# A nanobody against a Pseudomonas Arm DNA-binding domain

The surface this nanobody covers has two parts: a set of strands bearing hydrophobic and charged side chains, and a neighboring helix with an arginine and several glutamates. It belongs to an Arm DNA-binding domain-containing protein from Pseudomonas.

Target sequence: MANITDKAMKAKPGQTHKWMSEVAIWGHGSLLARITPSGDRLFYFQYTNETGKRYALPIGTYGAGDDSATMTLSDARQRAMELASLHKTGIKNIREHLESKETARIAARNAELARLDAERATAETS

Starting nanobody: QVQLVESGGGLVQPGGSLRLSCAASGFILRYYVMAWFRQAPGKEREGVSWLNVFSGRTTYVDSVKDRFTISRHNANNTVYLQMNMLKPEDTAIYYCAAVYETLDGSYSQDDYYWGQGTQVTVSS

Backbone model:
Amino acid sequence: MANITDKAMKAKPGQTHKWMSEVAIWGHGSLLARITPSGDRLFYFQYTNETGKRYALPIGTYGAGDDSATMTLSDARQRAMELASLHKTGIKNIREHLESKETARIAARNAELARLDAERATAETS
Amino acid sequence: QVQLVESGGGLVQPGGSLRLSCAASGFILRYYVMAWFRQAPGKEREGVSWLNVFSGRTTYVDSVKDRFTISRHNANNTVYLQMNMLKPEDTAIYYCAAVYETLDGSYSQDDYYWGQGTQVTVSS
Repeated sequence: MANITDKAMKAKPGQTHKWMSEVAIWGHGSLLARITPSGDRLFYFQYTNETGKRYALPIGTYGAGDDSATMTLSDARQRAMELASLHKTGIKNIREHLESKETARIAARNAELARLDAERATAETS
Repeated sequence: QVQLVESGGGLVQPGGSLRLSCAASGFILRYYVMAWFRQAPGKEREGVSWLNVFSGRTTYVDSVKDRFTISRHNANNTVYLQMNMLKPEDTAIYYCAAVYETLDGSYSQDDYYWGQGTQVTVSS
């Protein structure tokens, strides 16, 4: 399959969706790109989970990568490689894994903020 | 501990408007198609509107097209259904739902997460 290029990502939108792909790690996932008829240029990580079902996980929007709203093709390749490496270690349910990690991160942050608030309240009353 | 909580239902006269809200917690919304379904008395639950959060694409059934608008608010992880020009046949329990998108747009009903529903009644 042809690798994704910046020239291809910048192509004029057509009447139908244009899909492009390149393997990140053979057997462990691919970077997908999609140009919609409306002109959105989207990146996905394609993988197969433990049940054999195929998913396309949204990872970002193509652009200059100079803010958190967009990612360059190089950024997208790096992200796809990270997710494929994770898949290779045995974590096949990528979306669930990422959501579980985000939930744990939020809980840890909230616990830390509560601890700091308790310390501040104690200092103010002592 | 994912959760979808609907609000904004109520009684409204024909021709009126309501805005339904669906607060989502525990979701990374851009991984999902968010949807509104409804179930009228004695009928099967039916899809009404869909929002692919990542792409921004919206879809509506013909009976509500141009009257209903699905949208989201990034800052508060909330999906809305703006319902205008309401008719008595829009009377139903409205459910917020979320489903994982697949490449070919197919999904299993077992993959839906559901809210508890909010009643909308359109009556003079």

Every structure and outcome here is a model's prediction, and none comes from an experiment. Numbering runs sequentially along each chain, without an antibody scheme.

The binder's CDR1 loop lies between helix and strands, CDR2 rests on the strands, and CDR3 reaches both. Each variant swaps binder residues in the working design, the best design so far.

## CDR1 and CDR3 around the target's R95

The first variant combines G26D and Y31D. G26 only grazes the target's T103, while Y31 sits against target L57, P58, R95 and E99. The variant is predicted to bind far less tightly than the starting design, and no reliable pose emerges. Two new carboxylates near an acidic helix, plus a lost ring, are plausible causes.

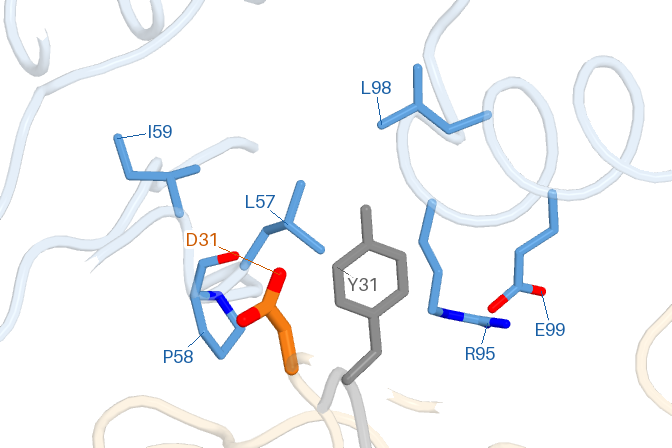
Y31D, with the old side chain gray, the new one orange, and target residues including L57, P58, R95 and E99 blue. Dashes in these pictures mark polar contacts in a single prediction; the discussion ignores those that don't recur across predictions.

Next come I28H and Y31I. I28 touches target E99 and E102 and hydrogen-bonds to E99 through its backbone, while Y31 spans strand and helix. The predicted verdict is a large loss, with no dependable placement. Histidine is more polar than isoleucine, and isoleucine shorter than tyrosine, so either swap could loosen the packing.

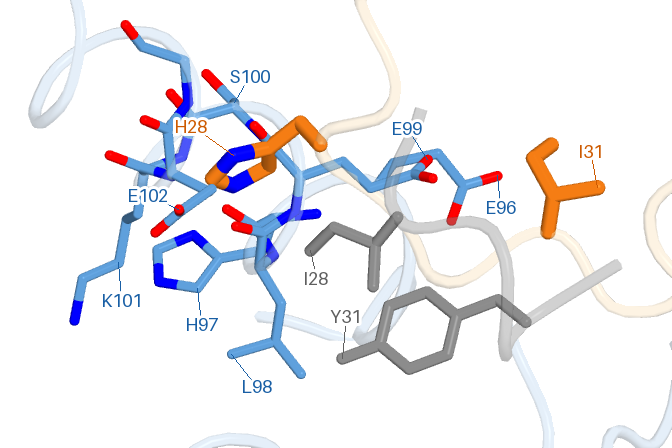
Y31I and I28H, laid onto the earlier design's pose near target L98, E99 and E102.

In CDR3, Y100E replaces a ring that contacts target Y55 and hydrogen-bonds to R95, and D111W replaces the salt-bridge partner of target K53. With both swaps, the binder is expected to hold the target about as before, so the starting design stays. E100 keeps both neighbors and forms a salt bridge with R95, while W111 finds no steady partner. CDR1 adds contacts, including a salt bridge from binder R30 to target E102. Gains and losses may cancel.

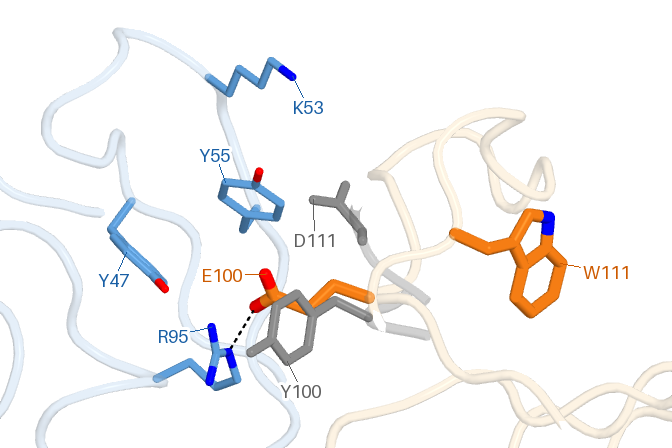
Y100E and D111W with target K53, Y55 and R95.

Y31L removes the ring lying against target L57, P58, R95 and E99, and E101D shortens a side chain that just brushes target Y55 and A56. The modelled complex is much weaker than the working design's and has no settled pose. Hydrophobicity alone may not replace a flat ring at 31, though E101D could contribute.

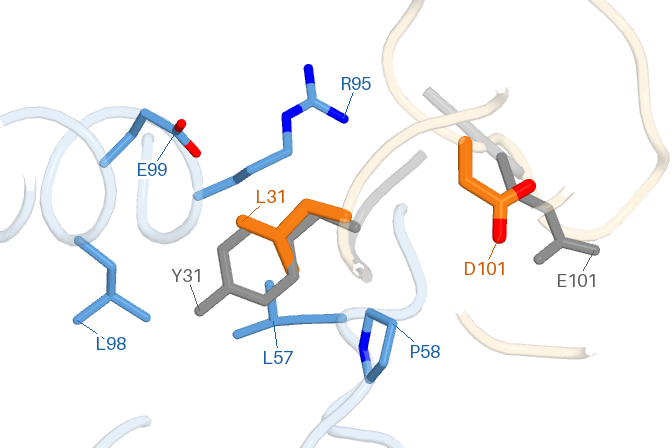
Y31L and E101D, with target L57, P58, R95 and E99.

R30G removes a side chain that skims target P58. With it, Y31F and Y100F take the hydroxyls off two tyrosines that contact target R95. The computed result is a gain, and this becomes the working design. F31 keeps target L57, R95 and E99 and trades P58 for L98, which binder I28 now reaches too. F100 still lies against Y55 and R95, without the hydrogen bond. Better nonpolar packing around L98 may be the reason, but no single swap can be credited.

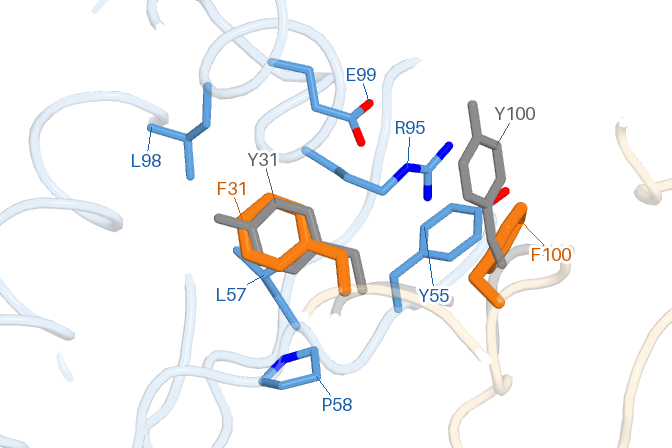
Y31F and Y100F with target Y55, L57, R95 and L98.

I28L reshapes the side chain resting on target L98, E99 and E102, and F31G deletes the ring against L57, R95, L98 and E99. Once these are made, the binder is predicted to hold far more loosely, with no clear pose. Glycine probably leaves a hollow where the ring sits.

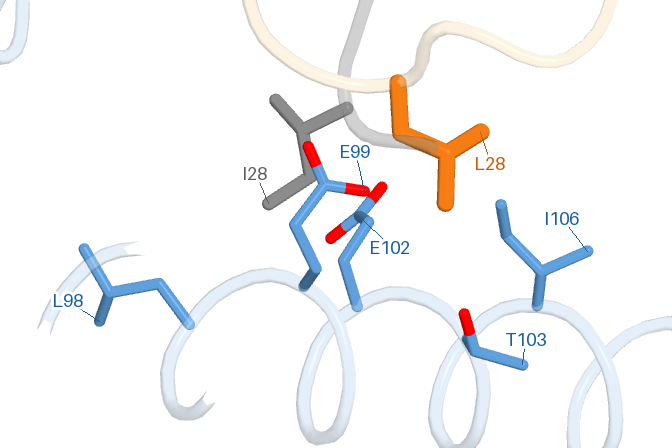
I28L beside target L98, E99, E102 and T103.

G30Y adds a ring at a position that hardly reaches target P58, while F31S removes the one between strand and helix. The prediction is a large loss, and the binder cannot be placed reliably. An aromatic group one position earlier apparently cannot stand in for F31.

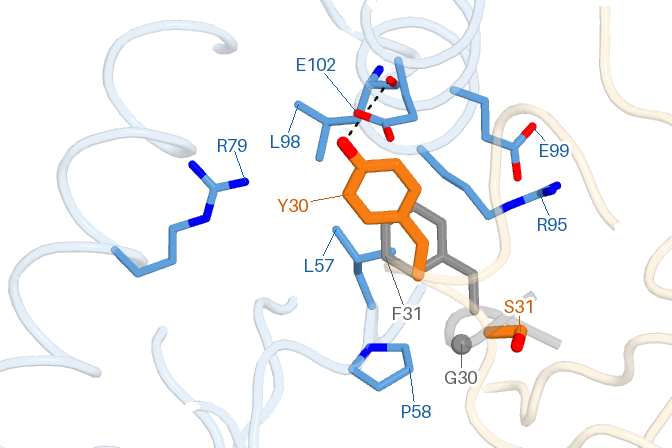
F31S and G30Y near target L57, P58, R95 and E99.

## The strand surface and the adjoining helix

F27L, I28V and F54S change two loops. F27 lightly touches target E99, I28 lies along the helix, and F54 covers target L42, Y44, P58 and G60. This complex is predicted to be far weaker than the working design's, with no trustworthy pose. Shrinking three nonpolar side chains together may give up too much packing.

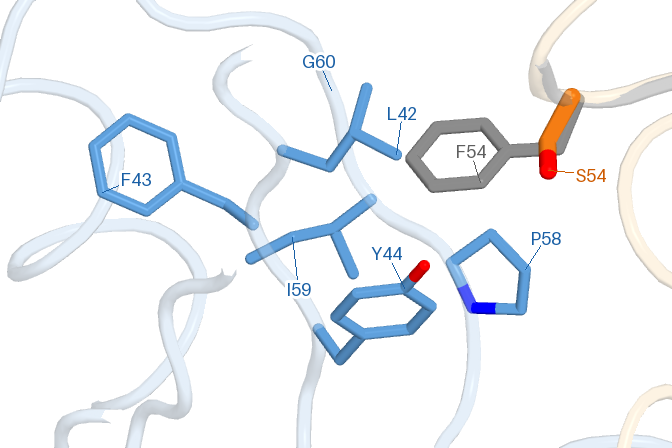
F54S, laid onto the earlier design's pose beside target L42, Y44, P58 and G60.

The next variant carries Y32R, F54T and F100M. In the working design, Y32 hydrogen-bonds to target R95 and E99, F54 covers the patch around G60, and F100 meets Y55 and R95. The modelled verdict is a heavy loss, without a credible pose. An arginine at 32 could repel R95, although the other swaps cloud that reading.

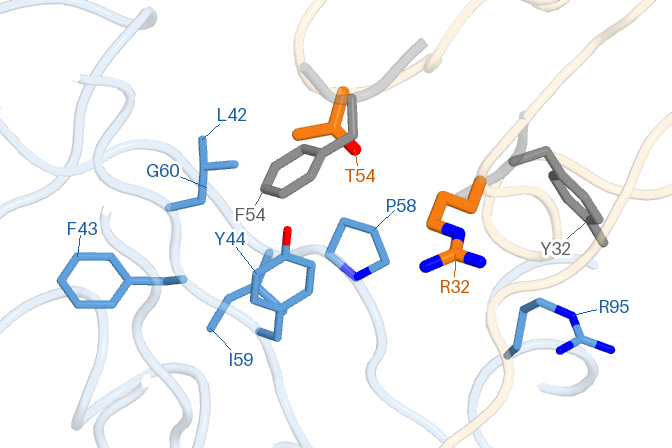
F54T and Y32R, laid onto the earlier design's pose with target L42, Y44, P58 and R95.

G26R and G30L fill positions in faint contact with the target, the first at E99 and T103, the second at P58. F100K replaces the ring against target Y55 and R95. With these in place, predicted binding is much looser. R26 and L30 remain peripheral, while K100 loses Y55 and puts its positive charge beside R95. Repulsion there is the likeliest explanation.

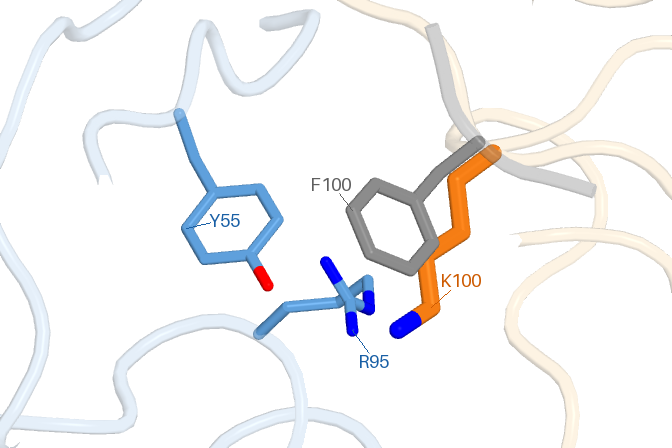
F100K with target Y55 and R95.

F100V and L103I put beta-branched side chains into CDR3. F100 rests on target Y55 and R95, and L103 by now only brushes target L32, Q46, R54 and A56. The variant is predicted to bind more tightly and becomes the working design. V100 keeps both partners, so a ring seems unnecessary there. I103 settles against L32, Q46, Y55 and A56, and binder D111 gains a hydrogen bond to Y55. Together, the swaps may seat the loop more snugly on the strands.

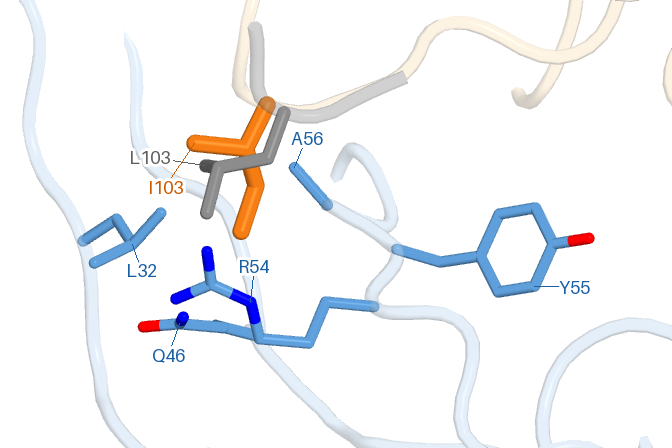
L103I among target L32, Q46, R54, Y55 and A56.

F27Y and S55V alter residues that graze the target, at E99 and at D40 and L42 respectively. R57G removes an arginine that now hydrogen-bonds to target S38 and forms a salt bridge with D40. The computed outcome is a large loss, with no reliable pose. Losing the arginine's polar contacts is a plausible cause, though it is not tested alone.

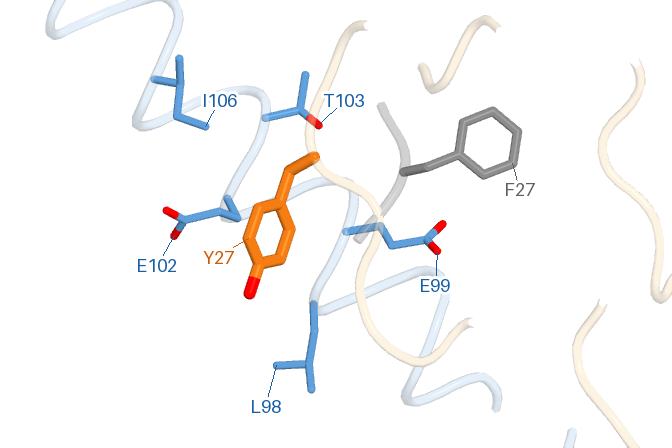
F27Y near target L98, E99, E102 and T103.

## CDR1 against the helix

I28T puts a hydroxyl into the contact with target L98, E99 and E102, while Y32F takes one from the tyrosine that hydrogen-bonds to R95 and E99. So changed, the binder is expected to grip far more loosely, and its placement is uncertain. Both swaps roughly preserve shape, which suggests that the location of polar groups matters.

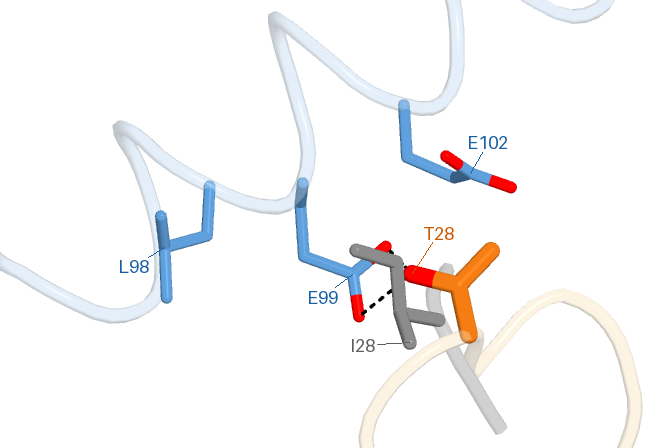
I28T with target L98, E99 and E102.

F31Y restores the original tyrosine against target L57, R95, L98 and E99, and Y32L replaces the hydrogen-bonding ring next to it. The modelled complex is much weaker than the working design's and lacks a clear pose. Since the starting design accommodates Y31, suspicion falls mainly on L32, whose side chain cannot hydrogen-bond.

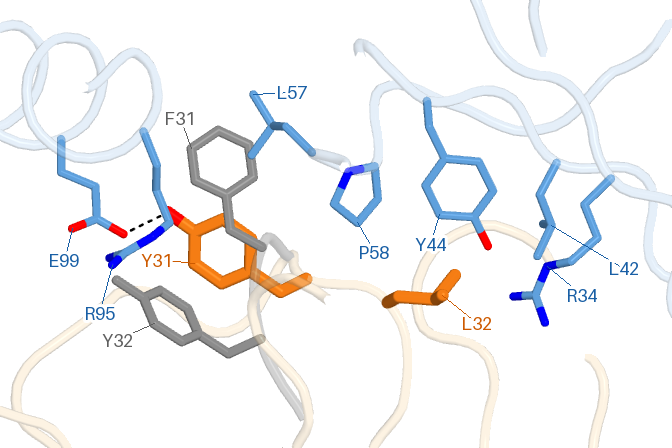
F31Y and Y32L with target L57, P58, R95 and E99.

F31L and Y32N exchange both rings that lie against target R95 and E99 for smaller groups. The predicted verdict is a steep loss, with no dependable pose. Asparagine can hydrogen-bond but probably lacks tyrosine's reach, and leucine offers less surface than phenylalanine.

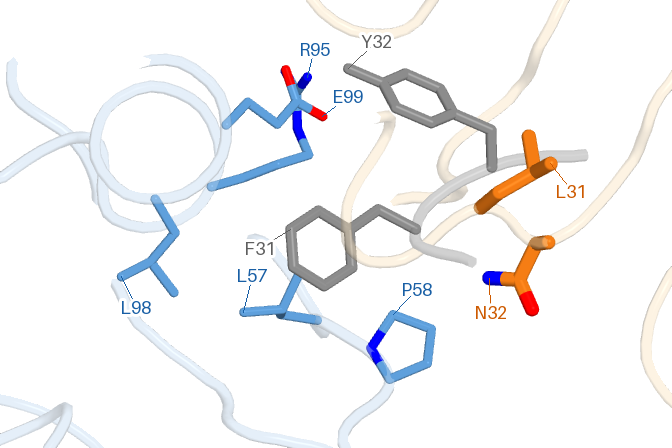
F31L and Y32N near target L57, R95, L98 and E99.

G30I adds bulk where glycine skims target P58, and F31S removes the ring touching L57, R95, L98 and E99. After these swaps, the binder is predicted to hold far more loosely. I30 still hardly meets P58, and S31 retains only R95. Farther away, binder R57 loses its bonds to target S38 and D40, and binder I103 loses target Y55. The ring at 31 may therefore help position the other loops.

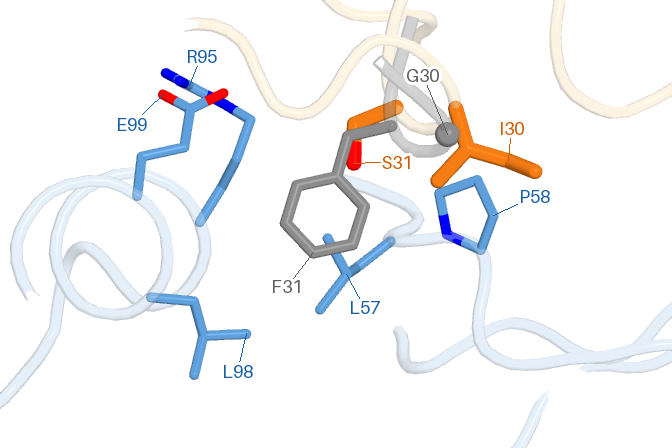
F31S and G30I with target L57, P58, R95, L98 and E99.

## CDR2 and its neighboring loops

F31M and Y32V replace the two rings at target R95 and E99, while F54W enlarges the one on target L42, Y44, P58 and G60. Predicted binding is far weaker than for the working design, and no pose is convincing. The CDR1 swaps could account for this, so little can be concluded about tryptophan at 54.

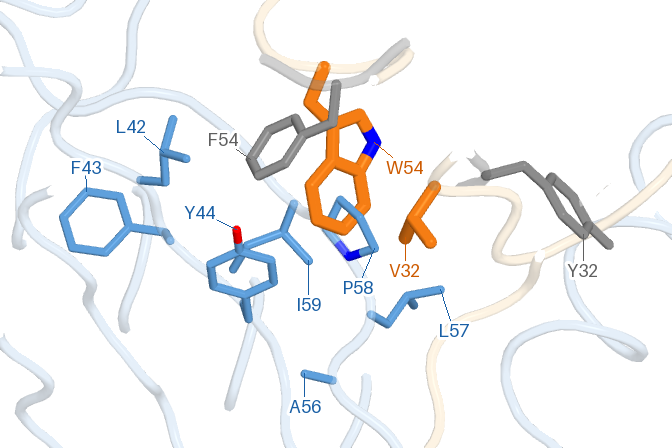
F54W and Y32V, laid onto the earlier design's pose near target L42, Y44, L57 and P58.

F54V trims the ring covering target L42, Y44, P58 and G60, and S108F replaces a CDR3 serine that hydrogen-bonds to target K53. The computed verdict is a gain, and both swaps enter the working design. V54 touches only G60, while F108 lies against target W19. Binder R57 adds packing with S38 and D40, and binder E101 forms a backbone-to-backbone hydrogen bond with A56. In exchange, binder I103 loses Y55 and A56, and D111 loses its bond to Y55. The new aromatic contact and backbone pairing may outweigh these losses, but the two swaps cannot be separated.

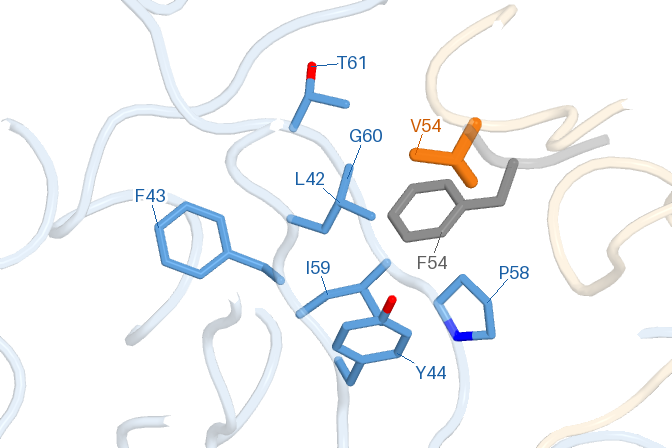
F54V beside target L42, Y44, P58 and G60.

## The interface as a whole

This last variant is the best overall, and it is predicted to bind far better than the start, with a confidently modelled interface. Relative to the starting design, it carries R30G, Y31F, F54V, Y100V, L103I and S108F.

Final nanobody: QVQLVESGGGLVQPGGSLRLSCAASGFILGFYVMAWFRQAPGKEREGVSWLNVVSGRTTYVDSVKDRFTISRHNANNTVYLQMNMLKPEDTAIYYCAAVVETIDGSYFQDDYYWGQGTQVTVSS

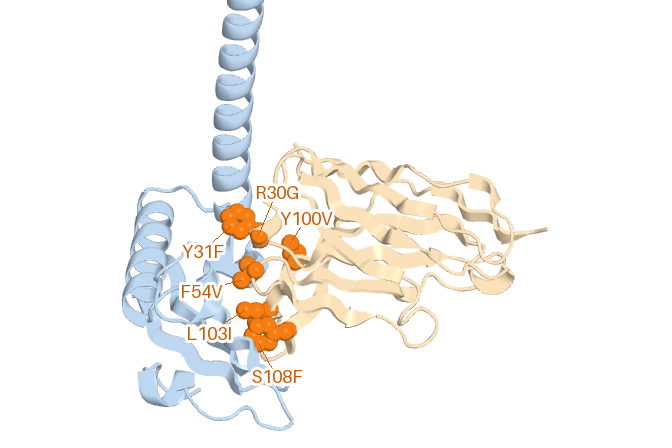
The final complex, with the target pale blue, the binder pale orange, and side chains that differ from the start as orange spheres.

At the target's helix, the predictions favor isoleucine at binder position 28, an aromatic ring at 31 (phenylalanine in the best design), and tyrosine at 32 to hydrogen-bond with target R95 and E99. Every variant that departs from this pattern fares far worse, though always with more than one swap.

On the strands, they favor binder R57 facing target S38 and D40, and binder D111 facing target K53, although one variant loses that salt bridge at no net cost. Compact hydrophobic side chains suit binder positions 54, 100 and 103, and an aromatic one at 108 meets target W19. The CDR3 backbone also pairs with target R54 and A56.

The predictions argue against positive charge beside target R95, added acids in CDR1 near the acidic helix, and bulk at binder position 30 as a substitute for the ring at 31. Small polar residues at 54 and glycine at 57 also appear only in variants with much weaker predicted binding, though their companion swaps may share the blame.